Mutational analysis of a nanobody against a Paracoccus Lrp/AsnC domain

A phenylalanine, set in a loop between a helix and a strand, is the most conspicuous residue of the site examined here. The target is an Lrp/AsnC ligand binding domain-containing protein from Paracoccus, and the binder is a 112-residue nanobody. All structures and binding outcomes are computed, not measured.

Target sequence: MRPVFVQFRCTPGKTYEVADAIYDREVVSELYSTSGEYDLLAKVYVPEDEDVGHYLSERLFDIPGINRTLTTMTFRAF

Starting nanobody: EVQLVESGGGLVQAGGSLRLSCVASGISSEDYIMAWYRQPPGNERDWVATINGESEYYADSVKGRFTVSRDNAKNTLYLQMNSLEPEDTATYYCWDAYNDIWGQGTLVTVSS

Co-folded model of the target and the binder:
């Protein structure tokens, strides 16, 4: 499995509600609230044989209150 | 006050094509996550495709045959459906993730 990082921009006032929903999906290993343009940051392990975009969309992007995401792929841990 | 209205459904022969439209009113967003879902007769609603900013995501069953796109000037989400199969028969719904609202659906029937 390879880690990817997902940032979520949430509908104003819904960040904790969205965070609870993300957590309940049991796909993220770490989840943080953040400052800046995005409201949440998640670390997600994706199976090597899966399309990352499809994996995330099928499991996370149907949660109401997420209005945008940014996925950061990783190549090498140091 | 946000409304989604789907159109473009109909009866089509297997192998044919249709383009569905979802017109959004009352939104000011350019790049909200929006999606297409479908509900086959007697079955649960299935995810079809998602547009997220400039990125597009597809269910395995439609990848390569369907294309989701968005025209922000018209507040319209599109689903281009090619190489249609009888298994694609369903009511197709548009969904807006920001407001958690659904359209009323448009029926697509694919005959063999």
């Amino acid at each position: 499995m390879r880690p990817v990082f997902v940032q979520f921009r949430c509908t104003p006032g819904k960040t904790y509600e969205v965070a609870d929903a993300i957590y309940d999906r049991e796909v993220v290993s770490e989840l943080y609230s953040t400052s800046g343009e995005y409201d949440l940051l998640a670390k997600v392990y994706v199976p090597e044989d899966e399309d990352v975009g499809h994996y995330l969309s099928e499991r996370l992007f149907d949660i109401p209150g997420i209005n945008r995401t940014l996925t950061t792929m990783t190549f090498r841990a140091f | 006050e946000v409304q989604l209205v789907e159109s473009g459904g109909g009866l089509v022969q297997a192998g044919g094509s249709l383009r569905l439209s979802c017109v959004a009113s009352g939104i000011s967003s350019e790049d909200y996550i929006m999606a297409w879902y479908r509900q086959p007769p007697g079955n649960e609603r299935d995810w079809v495709a998602t547009i997220n900013g400039e990125s597009e995501y597809y269910a395995d069953s439609v990848k390569g045959r369907f294309t989701v796109s968005r025209d922000n000037a018209k507040n319209t989400l599109y689903l281009q459906m090619n190489s249609l199969e009888p298994e694609d028969t369903a009511t197709y719904y548009c969904w807006d993730a920001y407001n958690d609202i659904w359209g009323q659906g448009t029926l697509v029937t694919v005959s063999s």

Residues are numbered sequentially along each chain, not by an antibody scheme. Every mutation is in the binder, and each variant is built on and compared with the parent sequence, the best design up to that point. The starting nanobody cannot be placed on the target with confidence.

Variant 1. Tyr32Phe in CDR1 and Tyr57Phe in CDR2 remove the hydroxyls from two tyrosines with no assignable contacts. Their predicted effect on binding is detrimental, and the parent sequence is kept. The variant also lacks a reliable pose, so no contact explains the loss.

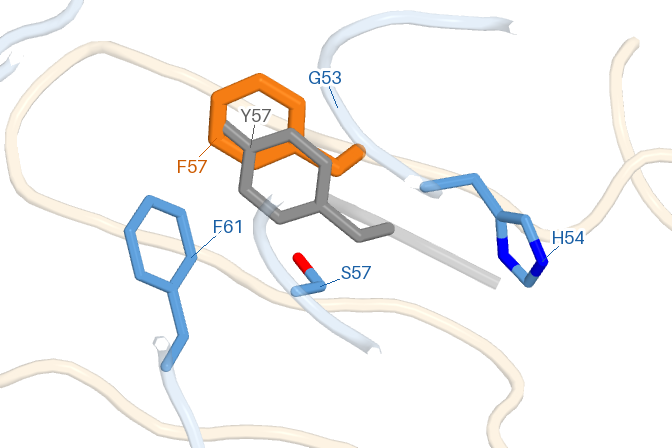
Tyr57Phe, with the old side chain in gray, the new one in orange and target residues Gly53, His54, Ser57 and Phe61 in blue. Throughout, dashed lines are the polar contacts of just the one model drawn; the text goes by what most predictions agree on, which may be fewer bonds.

Variant 2. Asn52Tyr in CDR2 adds an aromatic ring, and Tyr98His in CDR3 substitutes a smaller, more polar one. Neither original residue has a known partner. Predicted affinity goes down, and both mutations are dropped. The binding mode remains unresolved.

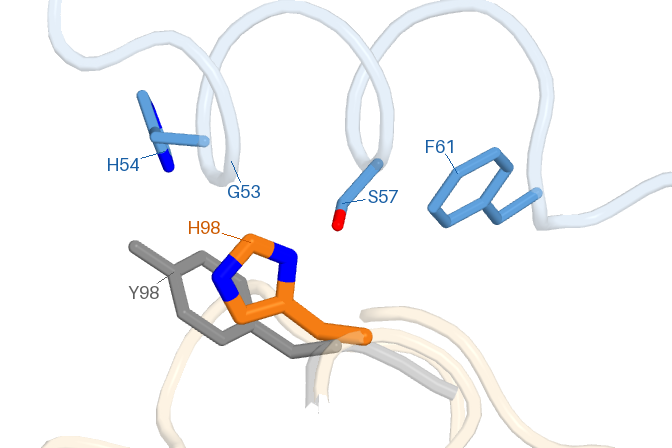
Tyr98His in superposed binders, with target residues Gly53, His54, Ser57 and Phe61.

Variant 3. Ile33Tyr enlarges a CDR1 side chain and Tyr57Val shrinks one in CDR2, both at positions with undefined contacts. This binder is predicted to underperform the parent sequence, which stands. No dependable pose emerges, and the two effects cannot be separated.

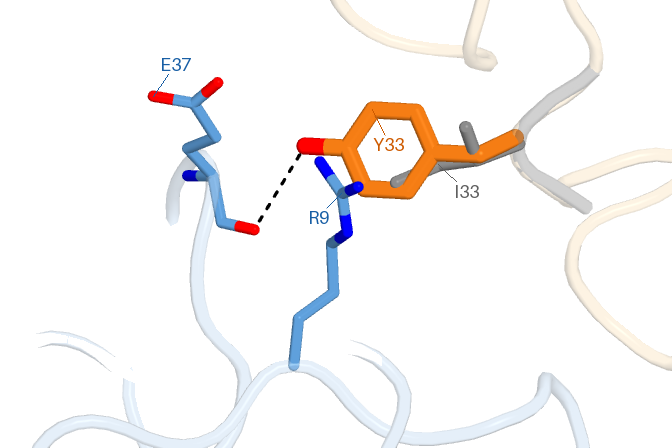
Ile33Tyr in superposed binders, with target residues Arg9 and Glu37.

Variant 4. Asn52Lys brings a positive charge to CDR2, alongside Tyr98His in CDR3. What the original residues touch is unknown. Bearing these mutations, the binder is expected to bind less strongly, and neither is kept. Its placement is uncertain, and although Tyr98His recurs from variant 2, neither variant isolates it.

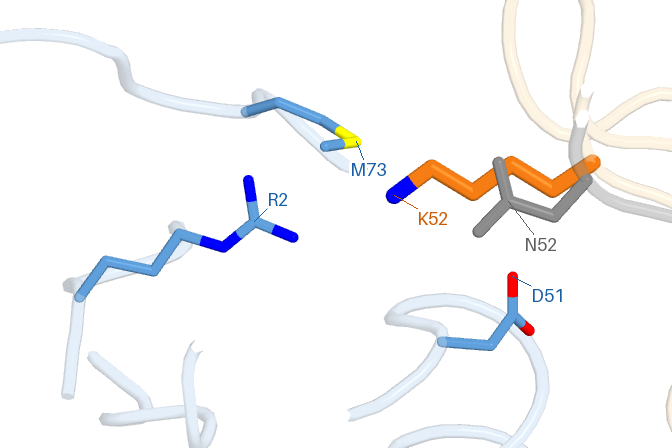
Asn52Lys in superposed binders, with target residues Arg2, Asp51 and Met73.

Variant 5. Ala97Asp and Tyr98Phe add a negative charge and remove a hydroxyl at adjacent CDR3 positions with no established contacts. In the model, the binder appears to bind less tightly, so the parent sequence is retained. There is no trustworthy complex from which to infer a cause.

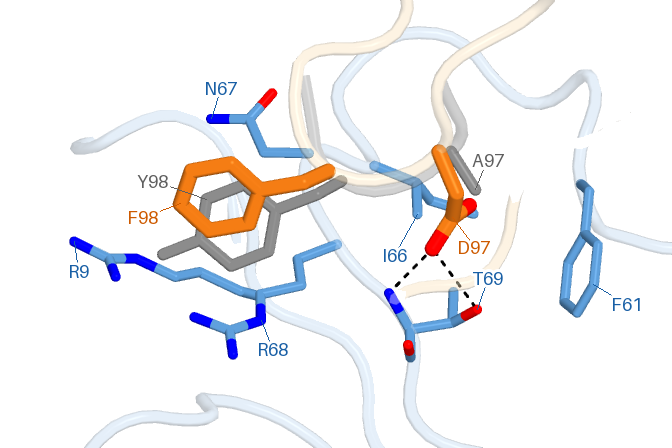
Ala97Asp and Tyr98Phe in superposed binders, with target residues including Ile66, Asn67 and Arg68.

Variant 6. Tyr32Phe makes CDR1 less polar, and Asn52Ser shortens a polar side chain in CDR2. The partners of both original residues are undetermined. The variant is predicted to be a worse binder than the parent sequence and is set aside. It adopts no well-defined orientation on the target.

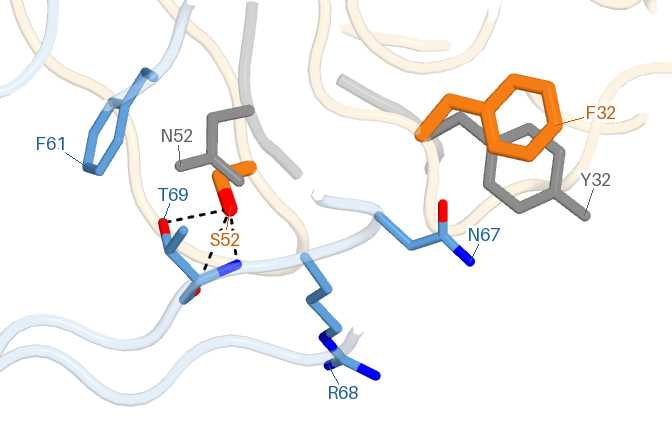
Asn52Ser and Tyr32Phe, with target residues Phe61, Asn67, Arg68 and Thr69.

Variant 7. Tyr58Ile replaces a CDR2 aromatic residue of unknown contacts with a branched aliphatic one. The computed effect on binding is about neutral, and the parent sequence stays. With the pose still uncertain, this says little about the role of the position at an interface.

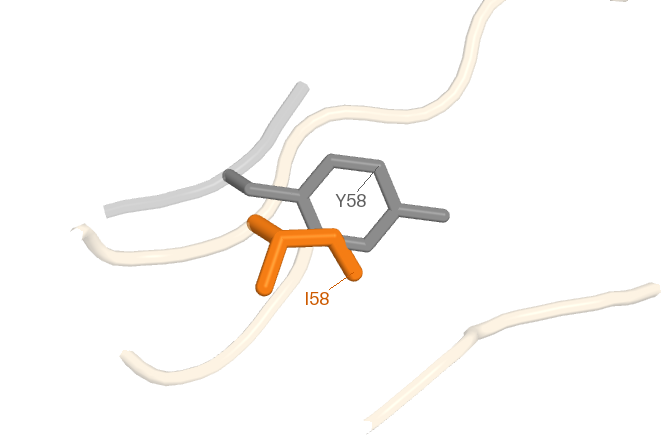
Tyr58Ile, with no target residue near enough to be drawn.

Variant 8. Asp31Ala removes a charge from CDR1, and Trp95Phe reduces a large ring in CDR3. Neither original residue can be matched to a target partner. Predicted affinity falls, and the pair is discarded. The complex is too uncertain to show why.

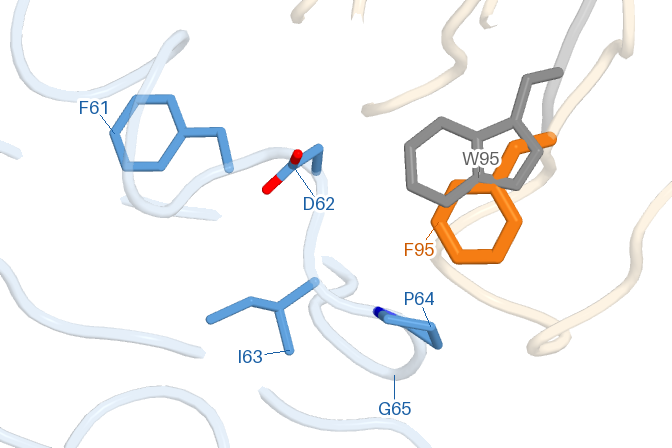
Trp95Phe, with target residues Phe61, Asp62, Ile63, Pro64 and Gly65.

Variant 9. Ile33Phe in CDR1 and Asn52Lys in CDR2 add bulk and positive charge at positions with undefined contacts. The variant underperforms the parent sequence in predicted binding and is not carried forward. It has no settled pose to suggest a reason.

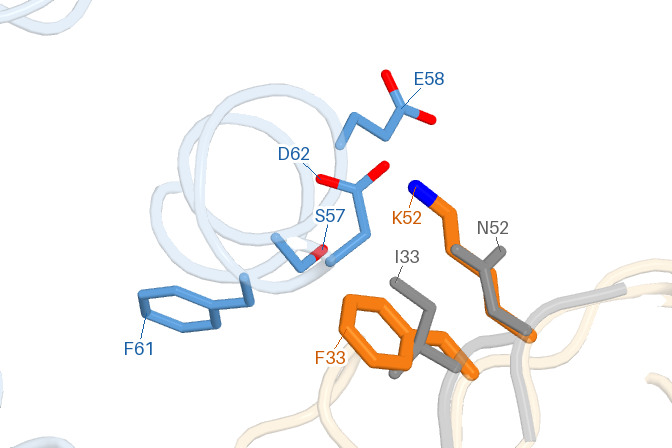
Ile33Phe and Asn52Lys in superposed binders, with target residues Ser57, Glu58, Phe61 and Asp62.

Variant 10. Asn52Asp turns a CDR2 amide into a carboxylate, and Ala97Ser adds a hydroxyl in CDR3. Neither original residue has a known partner. Bearing both, the binder is predicted to bind far more strongly and becomes the parent sequence. A confident pose now appears. Binder Asp52 lies against target Arg68 and Thr69, forming a salt bridge with the arginine and hydrogen bonds to the side chain and backbone of the threonine. Binder Ser97 hydrogen bonds to the backbone of target Ile63, Gly65 and Ile66, and its own backbone pairs with that of Gly65. These short polar side chains probably suit the accessible main chain of the target's strand and loop, but neither mutation can be credited alone.

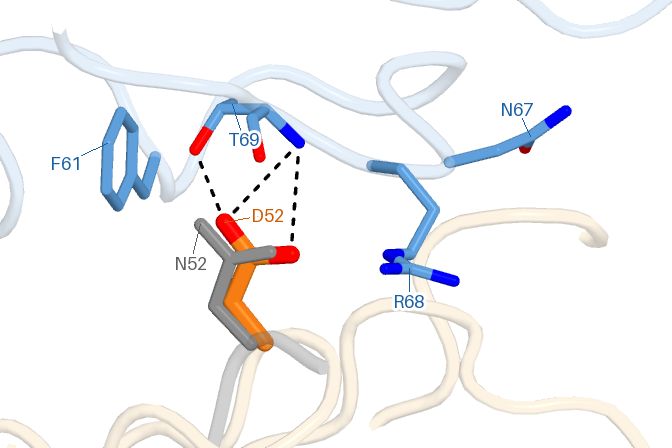
Asn52Asp, with target residues Phe61, Asn67, Arg68 and Thr69.

Variant 11. Asp52Gly and Gly53His alter neighboring CDR2 residues. In the parent sequence, the aspartate bonds with target Arg68 and Thr69, while the glycine only grazes Arg68. With these mutations, the modelled binder appears to bind much less tightly, and both are rejected. The defined pose disappears. Loss of the carboxylate is a plausible cause, although a histidine in place of glycine could also strain the loop.

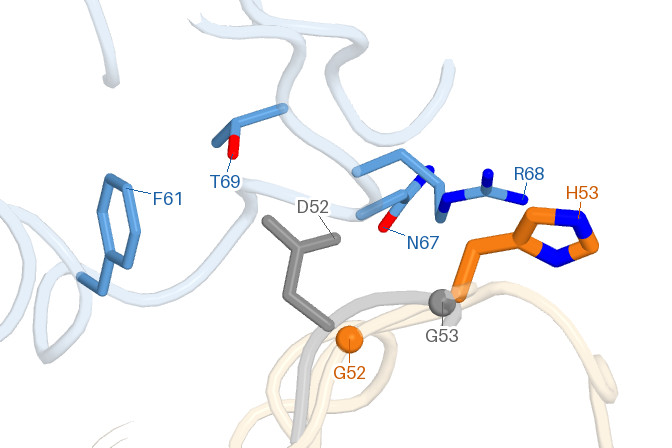
Asp52Gly and Gly53His in superposed binders, with target residues Phe61, Asn67, Arg68 and Thr69.

Variant 12. Ile33Leu moves the branch point of a CDR1 side chain. The isoleucine rests against target Ile66, Asn67 and Arg68 and shares a main-chain hydrogen bond with Asn67. The variant is predicted to be a better binder and becomes the parent sequence. Leu33 keeps that bond and now contacts target Phe61 and Asn67. Elsewhere, binder Tyr57 loses contact with target Ser57, and the backbone of binder Tyr58 loses a hydrogen bond to target His54. Since the two isomers are the same size, the gain probably reflects shape, with leucine better able to reach the phenylalanine ring.

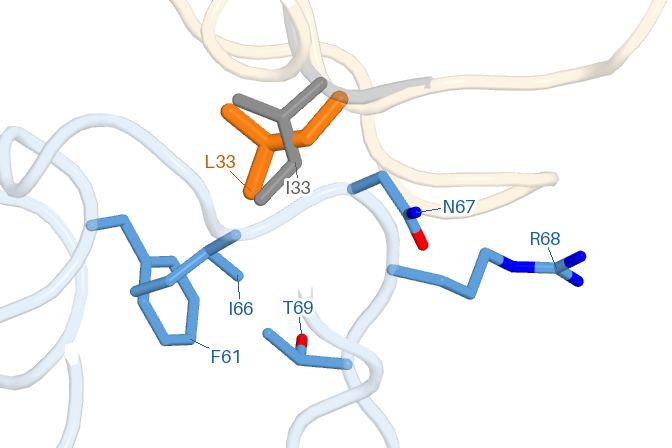
Ile33Leu, with target residues Phe61, Ile66, Asn67, Arg68 and Thr69.

Variant 13. Tyr98Ala trims a CDR3 residue that lies against target Thr11, Pro12 and Asn67 and hydrogen bonds to Thr11 through its backbone. The predicted effect on binding is favorable, and the mutation is carried forward. Ala98 retains the Thr11 bond and the Asn67 contact and adds a main-chain hydrogen bond with target Ile66. Packing is lost between binder Leu33 and target Asn67, and between binder Asp52 and target Arg68. A small side chain may let CDR3 settle more comfortably along the target loop, outweighing the lost packing.

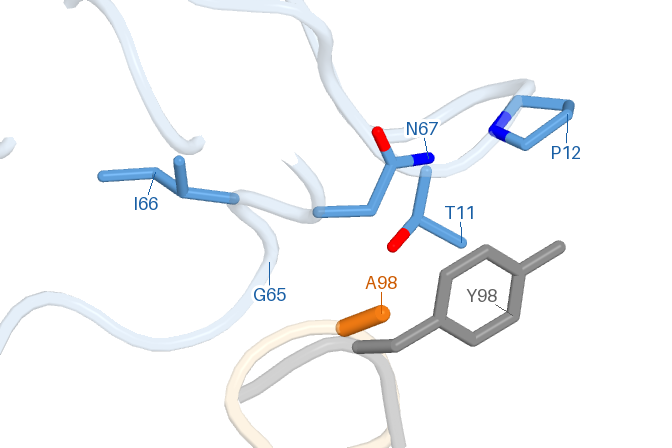
Tyr98Ala, with target residues Thr11, Pro12, Gly65, Ile66 and Asn67.

Variant 14. Ala98Ile enlarges the same residue, which touches target Asn67 and bonds through its backbone to Thr11 and Ile66. Predicted affinity drops sharply, and alanine stays. Ile98 still touches Asn67 but makes neither hydrogen bond, and a new bond from the backbone of binder Asp31 to target Arg68 does not compensate. The larger tyrosine preserves the Thr11 bond, so size alone is an unlikely explanation. Branching next to the backbone may instead hold CDR3 away from the target.

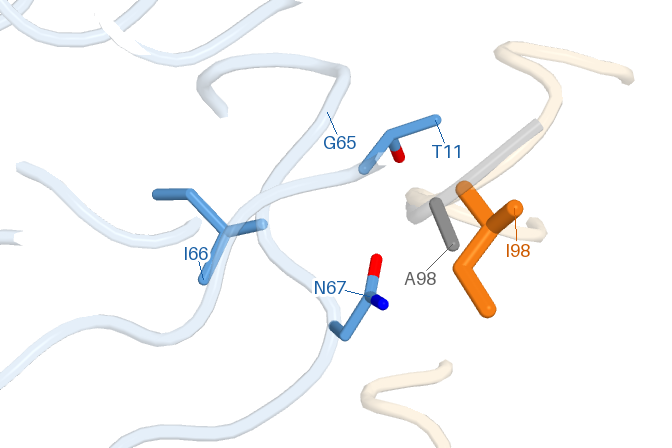
Ala98Ile, with target residues Thr11, Gly65, Ile66 and Asn67.

Variant 15. Asp52Ser and Ser97Asp exchange side chains between CDR2 and CDR3. The original aspartate engages target Arg68 and Thr69, and the serine bonds to the backbone of target Ile63, Gly65 and Ile66. This binder is predicted to underperform the parent sequence by a wide margin and is dropped. Ser52 keeps the hydrogen bonds to Thr69 but loses the packing there and the salt bridge. Asp97 bonds to Gly65 and Ile66 and rests against the latter, but no longer bonds to Ile63. Binder Trp95 also loses contact with Ile63, while binder Asp31 gains a salt bridge with target Arg68. A carboxylate cannot donate a hydrogen bond as a hydroxyl does, which may make it a poor fit for this loop, although either mutation could be responsible.

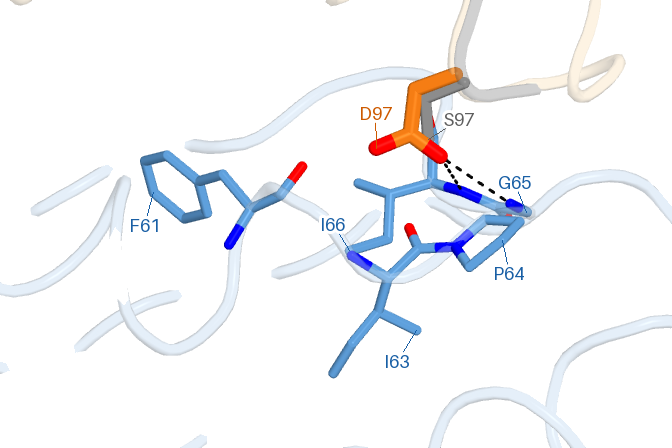
Ser97Asp, with target residues Phe61, Ile63, Pro64, Gly65 and Ile66.

Variant 16. Ala59Gly removes a methyl group from a CDR2 residue in marginal contact with target His54. The binder is expected to bind with about the same strength, and the parent sequence is retained. Gly59 remains just as peripheral. The main-chain bond between binder Ala98 and target Ile66 is lost without evident cost, which suggests that this bond alone does not explain the results at position 98.

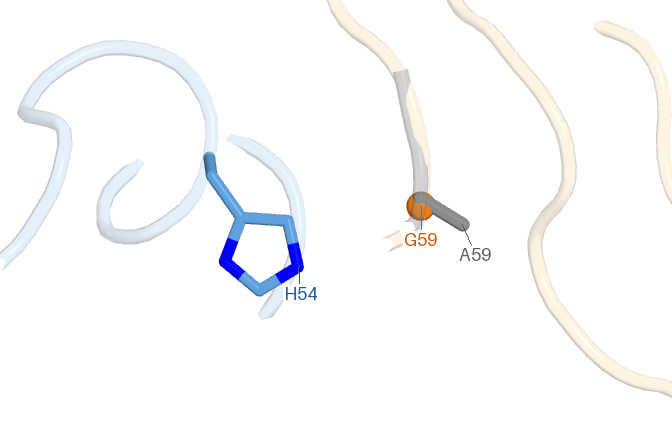
Ala59Gly, with target residue His54.

Variant 17. Ser29Ile and Tyr32Leu place two aliphatic side chains in CDR1. The serine has no persistent contact with the target, and the tyrosine lies against target Asn67. In the model, the binder appears to bind more tightly, and it becomes the parent sequence. Ile29 likewise finds no lasting partner, and Leu32 keeps the Asn67 contact, so the contacts do not explain the gain or assign it to either mutation. The salt bridge between binder Asp52 and target Arg68 is lost, suggesting that it is dispensable in this design.

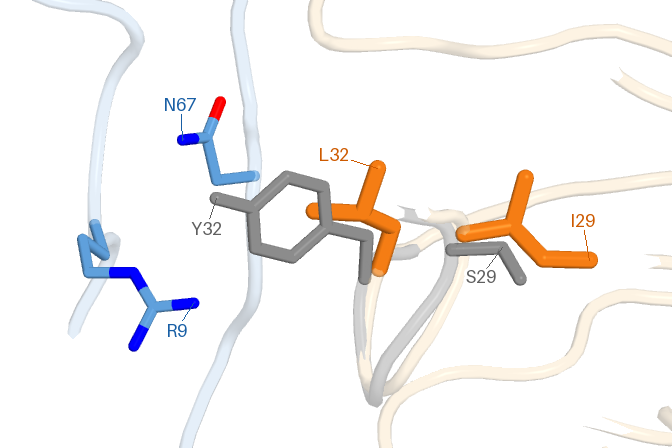
Tyr32Leu and Ser29Ile, with target residues Arg9 and Asn67.

Variant 18. Leu33Tyr introduces an aromatic ring at the CDR1 position that contacts target Phe61 and pairs with the backbone of target Asn67. The variant is predicted to be a far worse binder than the parent sequence, and leucine is kept. Tyr33 preserves both interactions, adds a hydrogen bond to the Phe61 backbone and reaches target Thr69. However, binder Tyr57 loses its contact with Phe61. The larger side chain may crowd Tyr57 away from the ring, at a cost that its own new contacts do not repay.

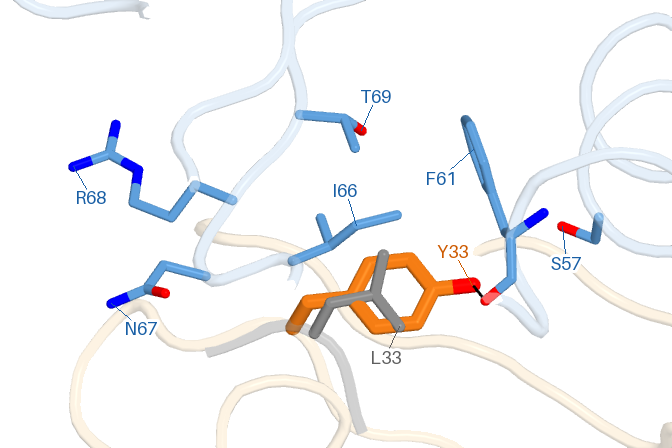
Leu33Tyr, with target residues including Phe61, Asn67 and Thr69.

The best design overall is variant 17, which carries Ser29Ile, Tyr32Leu, Ile33Leu, Asn52Asp, Ala97Ser and Tyr98Ala. Its interface is modelled with confidence, and it is predicted to bind far better than the starting nanobody.

Final sequence: EVQLVESGGGLVQAGGSLRLSCVASGISIEDLLMAWYRQPPGNERDWVATIDGESEYYADSVKGRFTVSRDNAKNTLYLQMNSLEPEDTATYYCWDSANDIWGQGTLVTVSS

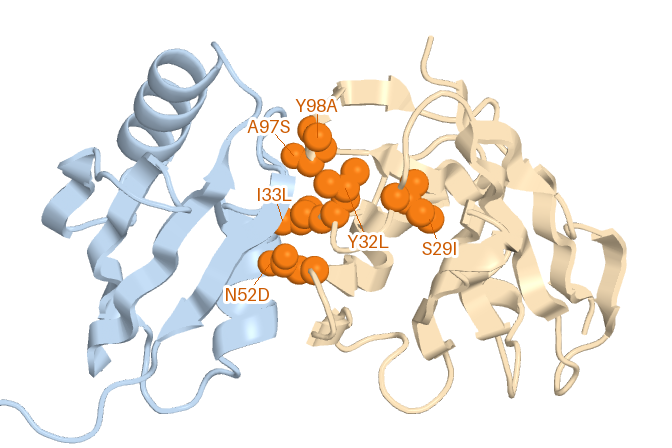
The final complex, with the target in pale blue, the binder in pale orange and the side chains that differ from the start as orange spheres.

Against this target, the predictions favor a binder that hydrogen bonds to the main chain from Ile63 to Thr69 and covers the nearby Phe61. Short polar side chains supply much of the bonding: binder Ser97 meets the backbone of target Ile63, Gly65 and Ile66, and binder Asp52 engages target Thr69. The two are supported as a pair, since neither is mutated alone. At binder position 98, alanine is preferred to tyrosine and isoleucine, and its backbone bonds to target Thr11 and Ile66. At binder position 33, leucine is preferred, pairing with the backbone of target Asn67 and sharing Phe61 with binder Tyr57.

Mostly aromatic and aliphatic side chains complete the modelled interface, although their individual contributions are not isolated. Binder framework residue Trp47 lies on the target helix at His54, Ser57 and Glu58. Binder Trp95 covers target Asp62, Ile63 and Pro64, binder Asp100 also touches that proline, and binder Leu32 meets target Asn67.

The predictions strongly disfavor tyrosine at binder position 33, isoleucine at 98, replacing Asp52 and Gly53 with glycine and histidine, and exchanging the aspartate and serine at 52 and 97. At the center of this site, they favor compact, well-fitting side chains over larger ones that touch more of the target.